# Fitting a minibinder to an acidic patch on a histidine kinase

A surface crowded with carboxylates is awkward to bind. Its charges are well solvated, and a partner has to repay the cost of displacing that water. This site, on a histidine kinase from Actinomycetaceae (possibly a single domain of it), spreads aspartates and glutamates across helices and loops, with a few nonpolar side chains among them.

Target sequence: MSVSPSQTSPVTSTRLDRTLTDLHVDFRPSSTDDAVFTSLEQNAFYFWDLSHPDFFRIRAHWRGEAPDEDSRTELELVAAKINPVEFSPKLFIVPLADDEGYQLVAETTLIIADGVSDEQLTGFITRSVASIAEVLHALERQLPDMVTWDVDAPHEEDR

Starting 79-residue minibinder: MDYEKLTPEEIQEALFQQSLAIYDRMAAEGKSDEDIQFEVRAFLQQVLRDNYNKANYKELKKQTFYAARRFRQEKFPNQ

The predicted pose of the binder on its target:
């Protein structure tokens, strides 16, 4: 292509792989979906999700857990008060897989139906990670007792 | 310690008492509240790391939350 260097292009798994590699993310393919990558970061397990053709989603499962209904309510109230400066992930409280207790997920979404430029893709990833980190750091300051730390297992829903 | 042989209540009590022991030692050494809270948190995280593959890991995580909350309420009630 000899026209514009800022041309948009599809966000393929190969393109995302290259972008995450260039950003020094330590990721791997999901065992259940070819269009999803995963990474274990300091305070969350991340899904980098291309499973829908129109959306690229980054979902971070916070390492903290609310083990009962009272602590779920506490987590919900604290999460509702967090206000990132400029770019806010959606925050969901979901039940833990196959057990009692609850976990918080932070999610950002990029519309990719018509492709995106390299600047748009990299910018989305870097702003998302920064915003998610800001939110999760605030959670850990206010709810330190919910923080579990498992450096040996990249898991979220592993049975 | 072998947490798999303990009831949930025994796990919570053991973790709470070990957290108190850390507090007592570090307070006697003149360490700050911040340093003490960091060391208790590090202790509890190490318990989870050492027991990741145990059958009762999910219960252990739950009792770690209760012990940590109890410790904080006991020693740092204004935080």

Every structure and binding effect here comes from computation, not measurement. Each variant is built on, and compared with, the best design so far, called the reference.

## p.Phe65His and p.Ala68Phe

Both swaps fall in binder helix 3, where Phe65 rests against target Pro67, Ser71, Asp145 and Met146, and Ala68 meets target Asp145. Predicted binding drops sharply, and the starting design remains the reference. The variant cannot be placed reliably on the target, and either swap could be responsible.

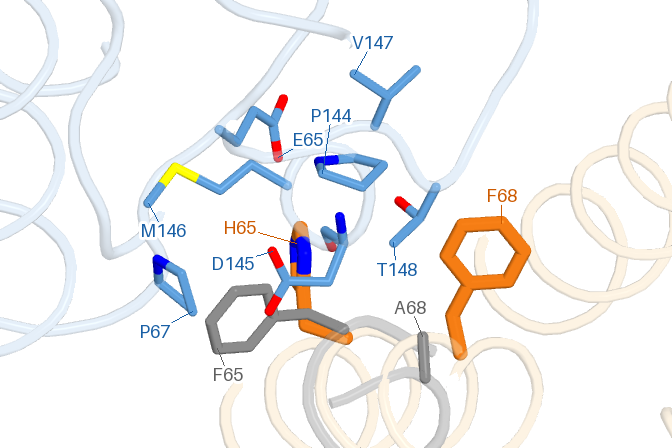
The p.Phe65His and p.Ala68Phe swaps, with old side chains gray, new ones orange, and target residues including Pro67, Asp145 and Met146 blue. Here and below, any dashes link polar atoms that lie close in one sampled model; the text counts only contacts that most of the models share.

## p.Gln45Arg and p.Lys61Arg

Binder Gln45, in helix 2, grazes target Val147 and Trp149, while Lys61, in helix 3, pairs with target Glu65 and touches Thr148. The variant is modelled as a roughly equivalent binder and is not kept.

Arg61 preserves the lysine's contacts, and Arg45 adds glancing ones with target Asp150 and Val151. The binder shifts, however, and its Arg41 and Arg72 each lose an interaction with target Pro144, perhaps cancelling any benefit.

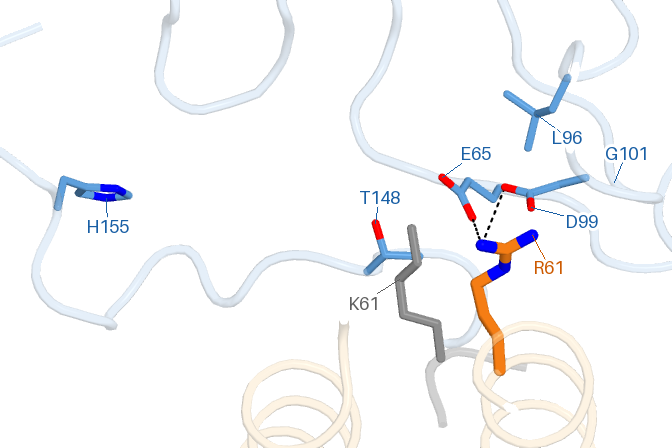
The p.Lys61Arg swap, with target Glu65, Asp99 and Thr148.

## p.Tyr52Asp and p.Tyr66Met

Binder Tyr52 lies in a loop without lasting target contact; Tyr66, in helix 3, leans on target Pro67 and hydrogen-bonds to Asp68. The prediction is a large loss, with no dependable binding geometry. Methionine cannot replace the tyrosine hydroxyl, and aspartate adds negative charge against an acidic partner, so both are suspects.

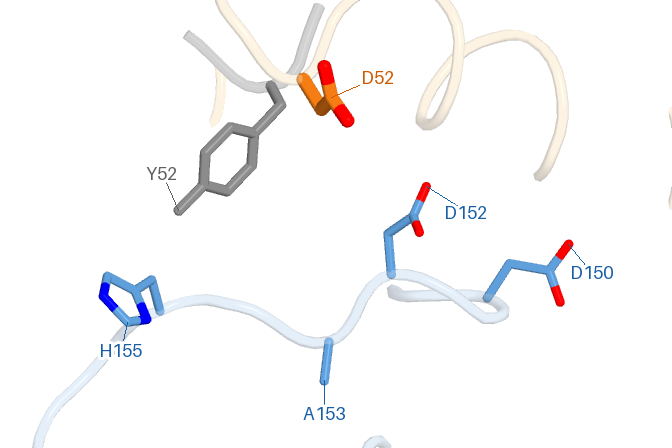
The p.Tyr52Asp swap, with target Asp150, Asp152 and His155.

## p.Lys61Arg and p.Ala68Phe

Binder Lys61 contacts target Glu65 and Thr148, and binder Ala68 sits against Asp145. With both swaps applied, binding is expected to be reduced, so the reference stands.

In a shifted pose, Arg61 keeps the salt bridge to target Glu65 but leaves Thr148, while Phe68 reaches target Pro144 as well as Asp145. Binder Arg41 loses its hydrogen bond to the Pro144 backbone. The added packing apparently fails to pay for the rearrangement.

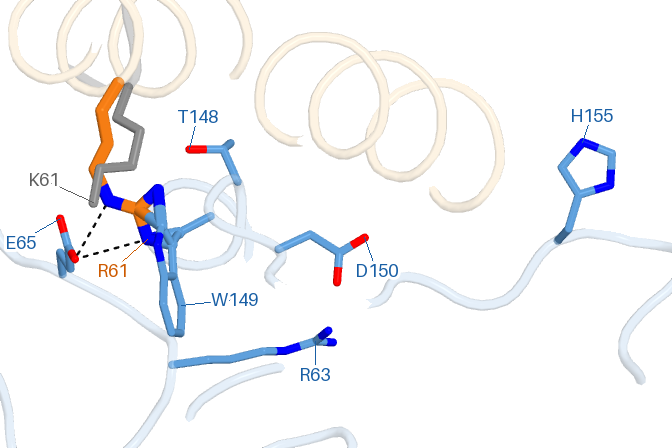
The p.Lys61Arg swap, with target Glu65, Thr148 and Trp149.

## p.Gln45Arg and p.Thr64Met

Binder Gln45 only brushes target Val147 and Trp149, and Thr64, in binder helix 3, has no consistent partner. Computed binding goes up, and this variant becomes the reference.

Arg45 now lies against target Asp150, and Met64 lightly touches target Thr148. These contacts may outweigh Arg45's proximity to the like-charged target Arg63 and the separation of binder Arg72 from target Pro144. Neither swap can be credited alone.

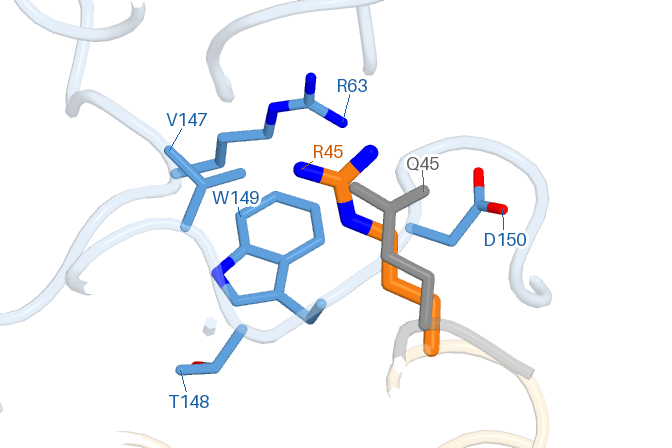
The p.Gln45Arg swap, with target Arg63, Trp149 and Asp150.

## p.Tyr52Lys and p.Phe65His

Binder Tyr52 has no stable contact, whereas Phe65 covers the target patch around Pro67 and Met146. Against the new reference, this is a far weaker predicted binder, and no convincing complex emerges. Suspicion falls on histidine, which also featured in the first variant.

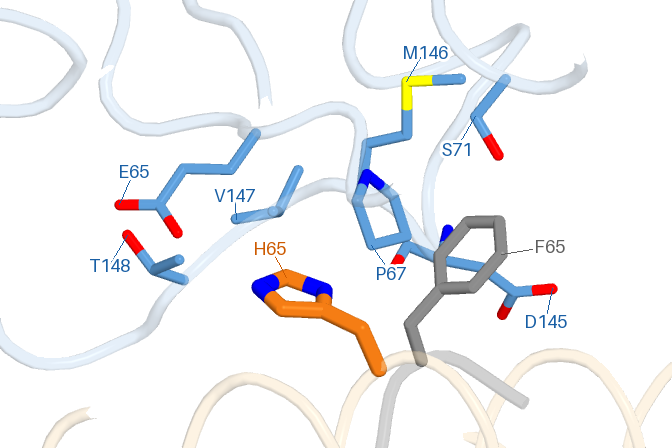
The p.Phe65His swap, with target Pro67, Ser71, Asp145 and Met146.

## p.Phe65His

Here binder Phe65, nestled among target Pro67, Ser71, Asp145 and Met146, changes alone. The computed result is a large loss, again without a trustworthy pose. Histidine is therefore enough to do the damage, probably because its smaller, more polar ring is costlier to bury against proline and methionine.

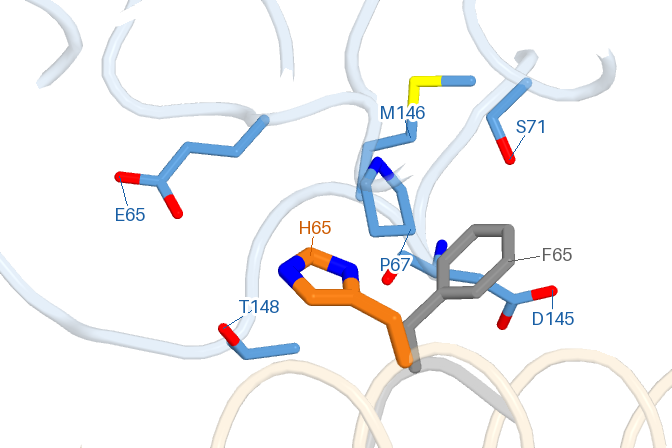
The lone p.Phe65His swap, with target Pro67, Ser71, Asp145 and Met146.

## p.Ala42Ser

Ala42, in binder helix 2, makes no persistent contact with the target. With serine there, predicted binding is about maintained, and the reference keeps alanine. Serine finds no partner either, which likely explains the indifference.

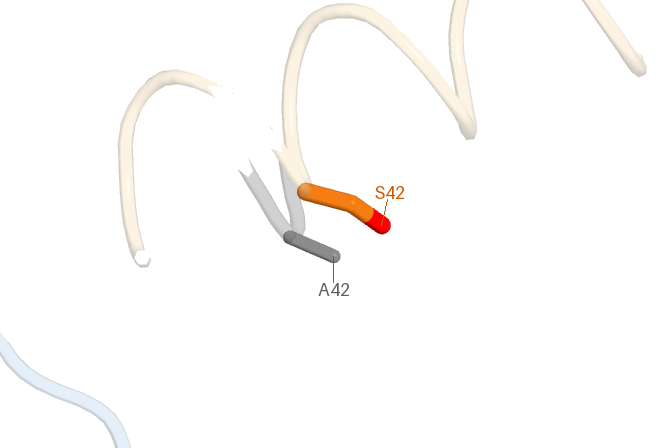
The p.Ala42Ser swap, with no target residue near enough to draw.

## p.Tyr66Glu

In the current reference, binder Tyr66 hydrogen-bonds to target Asp68. Modelled binding falls steeply, and the variant has no well-defined placement. The likely cause is that a hydrogen-bond donor has become a carboxylate facing another carboxylate. Losing the ring may matter too, as methionine here also accompanied a large loss.

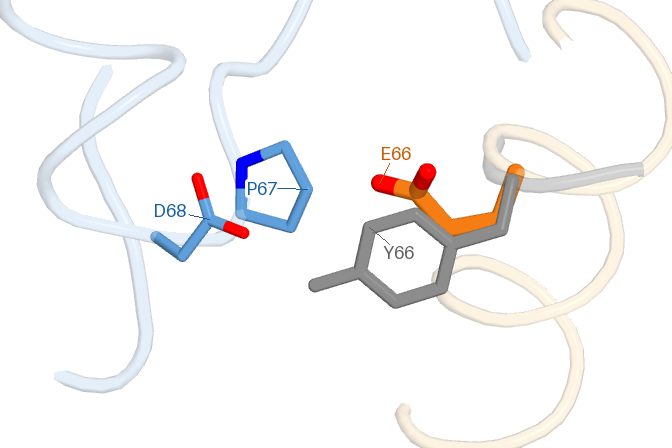
The p.Tyr66Glu variant laid onto the earlier design's pose, with target Pro67 and Asp68.

## p.Tyr52Lys and p.Ala68Phe

Binder Tyr52 still lacks a regular partner, and Ala68 touches target Asp145. The variant is predicted to be a stronger binder, and both swaps enter the reference.

Lys52 forms no lasting contact, though its charge may suit the acidic surface. Phe68 spans target Asp145 and Thr148. As the pose shifts, binder Arg41 gains packing with target Val147 and Thr148 and a hydrogen bond to the Val147 backbone, while binder Lys58 gives up its salt bridge to target Asp98. Both swaps appeared earlier in losing pairs, so their company seems to matter.

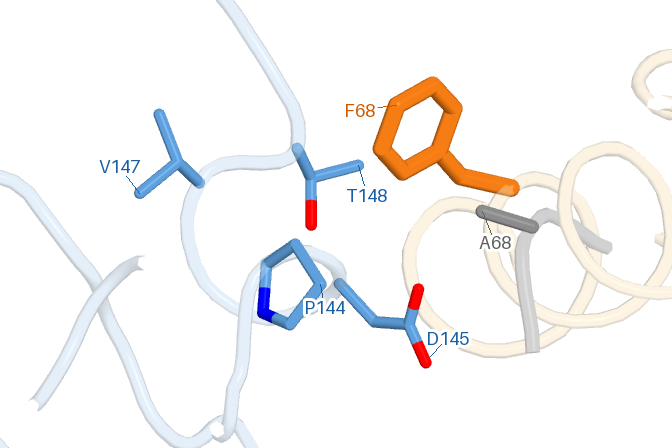
The p.Ala68Phe swap, with target Pro144, Asp145, Val147 and Thr148.

## p.Leu44Thr and p.Phe65Ile

Leu44, in binder helix 2, skims target Thr148 and Trp149, and binder Phe65 occupies its usual patch. The prediction is a large loss.

Thr44 hydrogen-bonds to the target's Thr148 backbone. Ile65 retains target Pro67 but trades Ser71, Asp145 and Met146 for Glu65 and Thr148. The binder moves, gaining some contacts while its Tyr57, Lys58 and Lys61 release target Glu100. A branched side chain may be a poor substitute for a flat ring, though the threonine could contribute.

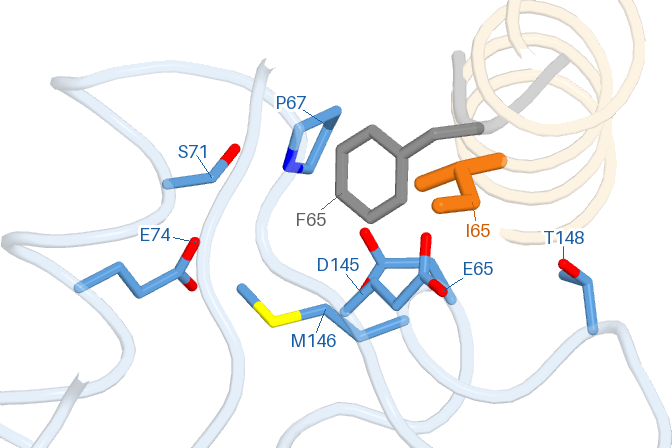
The p.Phe65Ile swap, with target Glu65, Pro67, Met146 and Thr148.

## p.Arg41Pro and p.Arg49Ile

In binder helix 2, Arg41 hydrogen-bonds to the target backbone at Pro144 and Val147 and lies along Val147, Thr148 and Trp149. Binder Arg49 pairs with target Asp152. With these swaps, binding is expected to be greatly reduced.

Pro41 merely grazes target Thr148, as Ile49 does Asp150. Proline cannot donate the arginine's hydrogen bonds and may distort the helix, making it a plausible but unproven cause.

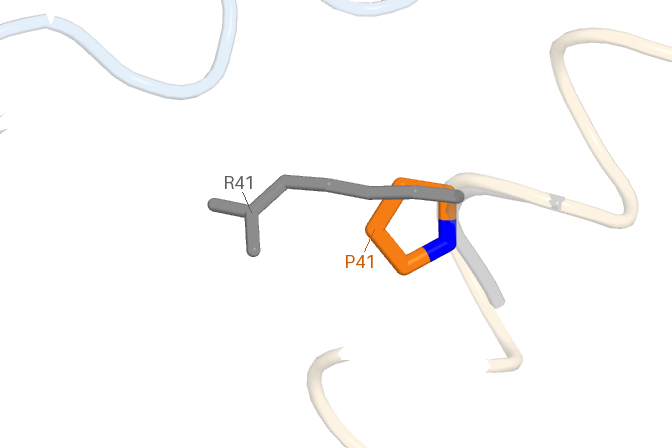
The p.Arg41Pro swap, with the old binder laid onto the new pose and no target residue within drawing range.

## p.Phe38Glu

Phe38, in binder helix 2, makes only marginal contact with target Asp150. Predicted binding goes far down.

Glu38 finds no steady partner. Binder Arg49 gains a salt bridge to target Asp150, but binder Arg41 leaves Thr148, and binder Tyr57 and Lys61 lose their interactions with Glu100. The old contact seems too slight to explain this; repulsion from the acidic loop or altered packing within the binder might.

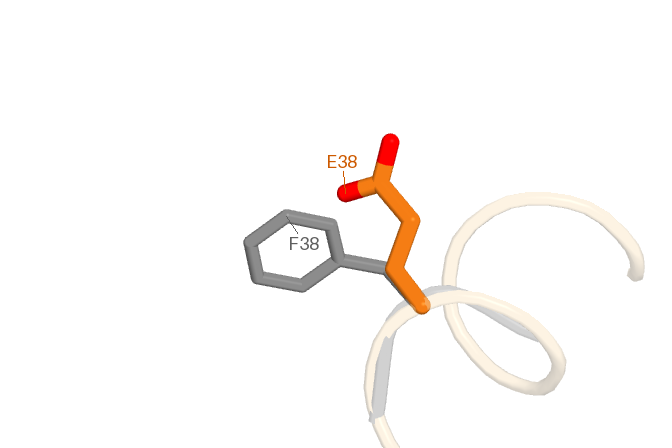
The p.Phe38Glu swap, with the old binder laid onto the new pose and no target residue close enough to show.

## p.Phe65Trp and p.Arg69Asn

Binder Phe65 sits against the target's Pro67 and Met146 patch, and one turn along, Arg69 forms salt bridges with target Glu74 and Asp145. The variant is modelled as a much weaker binder, with no reliable docking arrangement. Tryptophan may be too bulky, and asparagine is short and uncharged, but their effects cannot be separated.

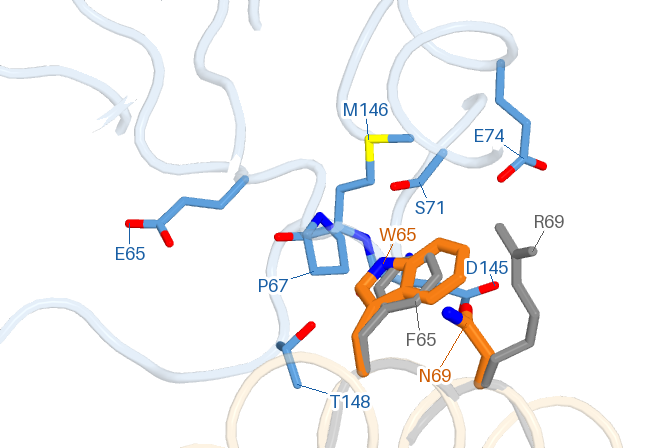
The p.Phe65Trp and p.Arg69Asn variant laid onto the earlier design's pose, with target Pro67, Glu74, Asp145 and Met146.

## p.Ala42Ser and p.Arg72Asn

Binder Ala42 remains without a partner, while Arg72, in helix 3, touches target Pro144 and forms a salt bridge with Asp145. The computed outcome is a loss, leaving the reference unchanged.

Ser42 stays unengaged, Asn72 offers target Asp145 only a hydrogen bond, and binder Met64 loses contact with target Trp149. Since serine alone was neutral earlier, removing the arginine is the likelier cause.

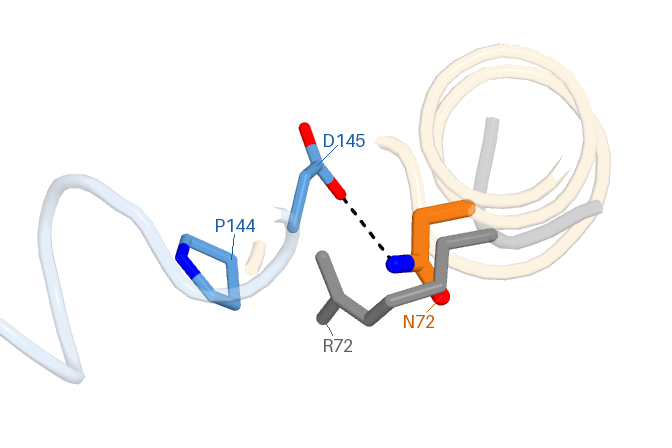
The p.Arg72Asn swap, with target Pro144 and Asp145.

## p.Arg49Gln

Arg49, in binder helix 2, forms a salt bridge with target Asp152. With glutamine there, predicted binding is enhanced, and the swap is kept.

Gln49 has no sustained target contact, but binder Lys61 gains a hydrogen bond to the backbone of target Glu100. An exposed salt bridge may be worth little, and releasing it might let the interface settle elsewhere, though the contacts do not fully explain the gain.

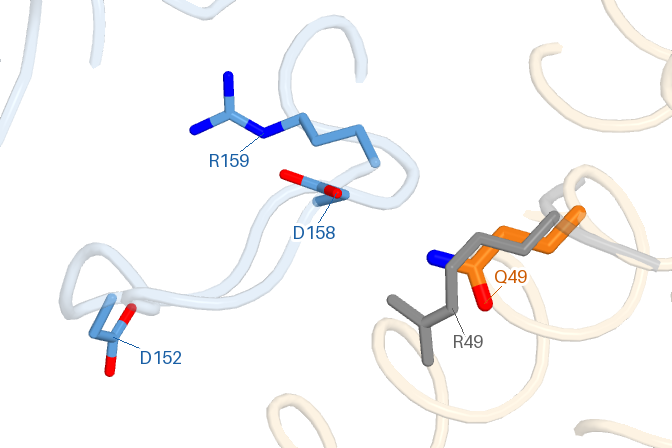
The p.Arg49Gln swap, with target Asp152, Asp158 and Arg159.

## The design with p.Gln45Arg, p.Arg49Gln, p.Tyr52Lys, p.Thr64Met and p.Ala68Phe

This last reference is the best overall, with a confidently modelled interface and far better predicted binding than the start.

Final sequence: MDYEKLTPEEIQEALFQQSLAIYDRMAAEGKSDEDIQFEVRAFLRQVLQDNKNKANYKELKKQMFYAFRRFRQEKFPNQ

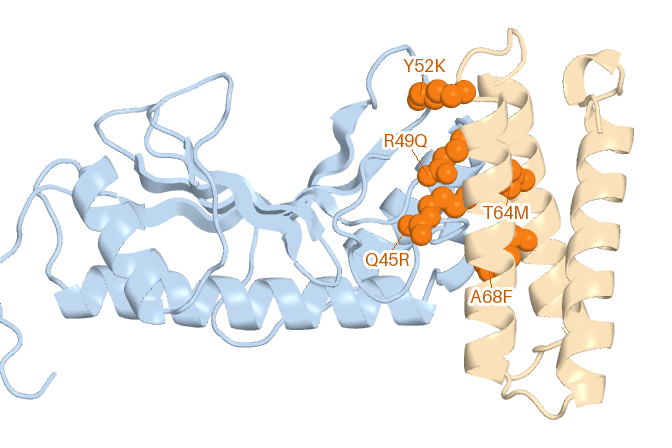
The whole final complex, with the target pale blue, the binder pale orange, and side chains that differ from the start as orange spheres.

## What this target wants from a binder

The predictions favor an aromatic core bordered by positive charge. On binder helix 3, that means phenylalanine at 65 against target Pro67 and Met146, and tyrosine at 66 hydrogen-bonding to target Asp68. Long basic side chains surround them: Lys61 for target Glu65 and Glu100, Arg69 for target Glu74 and Asp145, and Arg72 for Asp145 as well.

On binder helix 2, Arg41 holds the target backbone and Phe38 meets target Val151. Binder Arg45, Leu48, Lys61 and Met64 gather around target Trp149, while binder Phe68 covers Asp145 and Thr148. The swaps at 45 and 64, and at 52 and 68, are supported only as pairs.

The predictions argue against histidine at binder position 65 and glutamate at 38 or 66. Less directly, they disfavor isoleucine or tryptophan at 65, proline at 41, and asparagine at 69 or 72. Not every target carboxylate needs a partner, however: at binder position 49, neutral glutamine is favored over a salt-bridging arginine.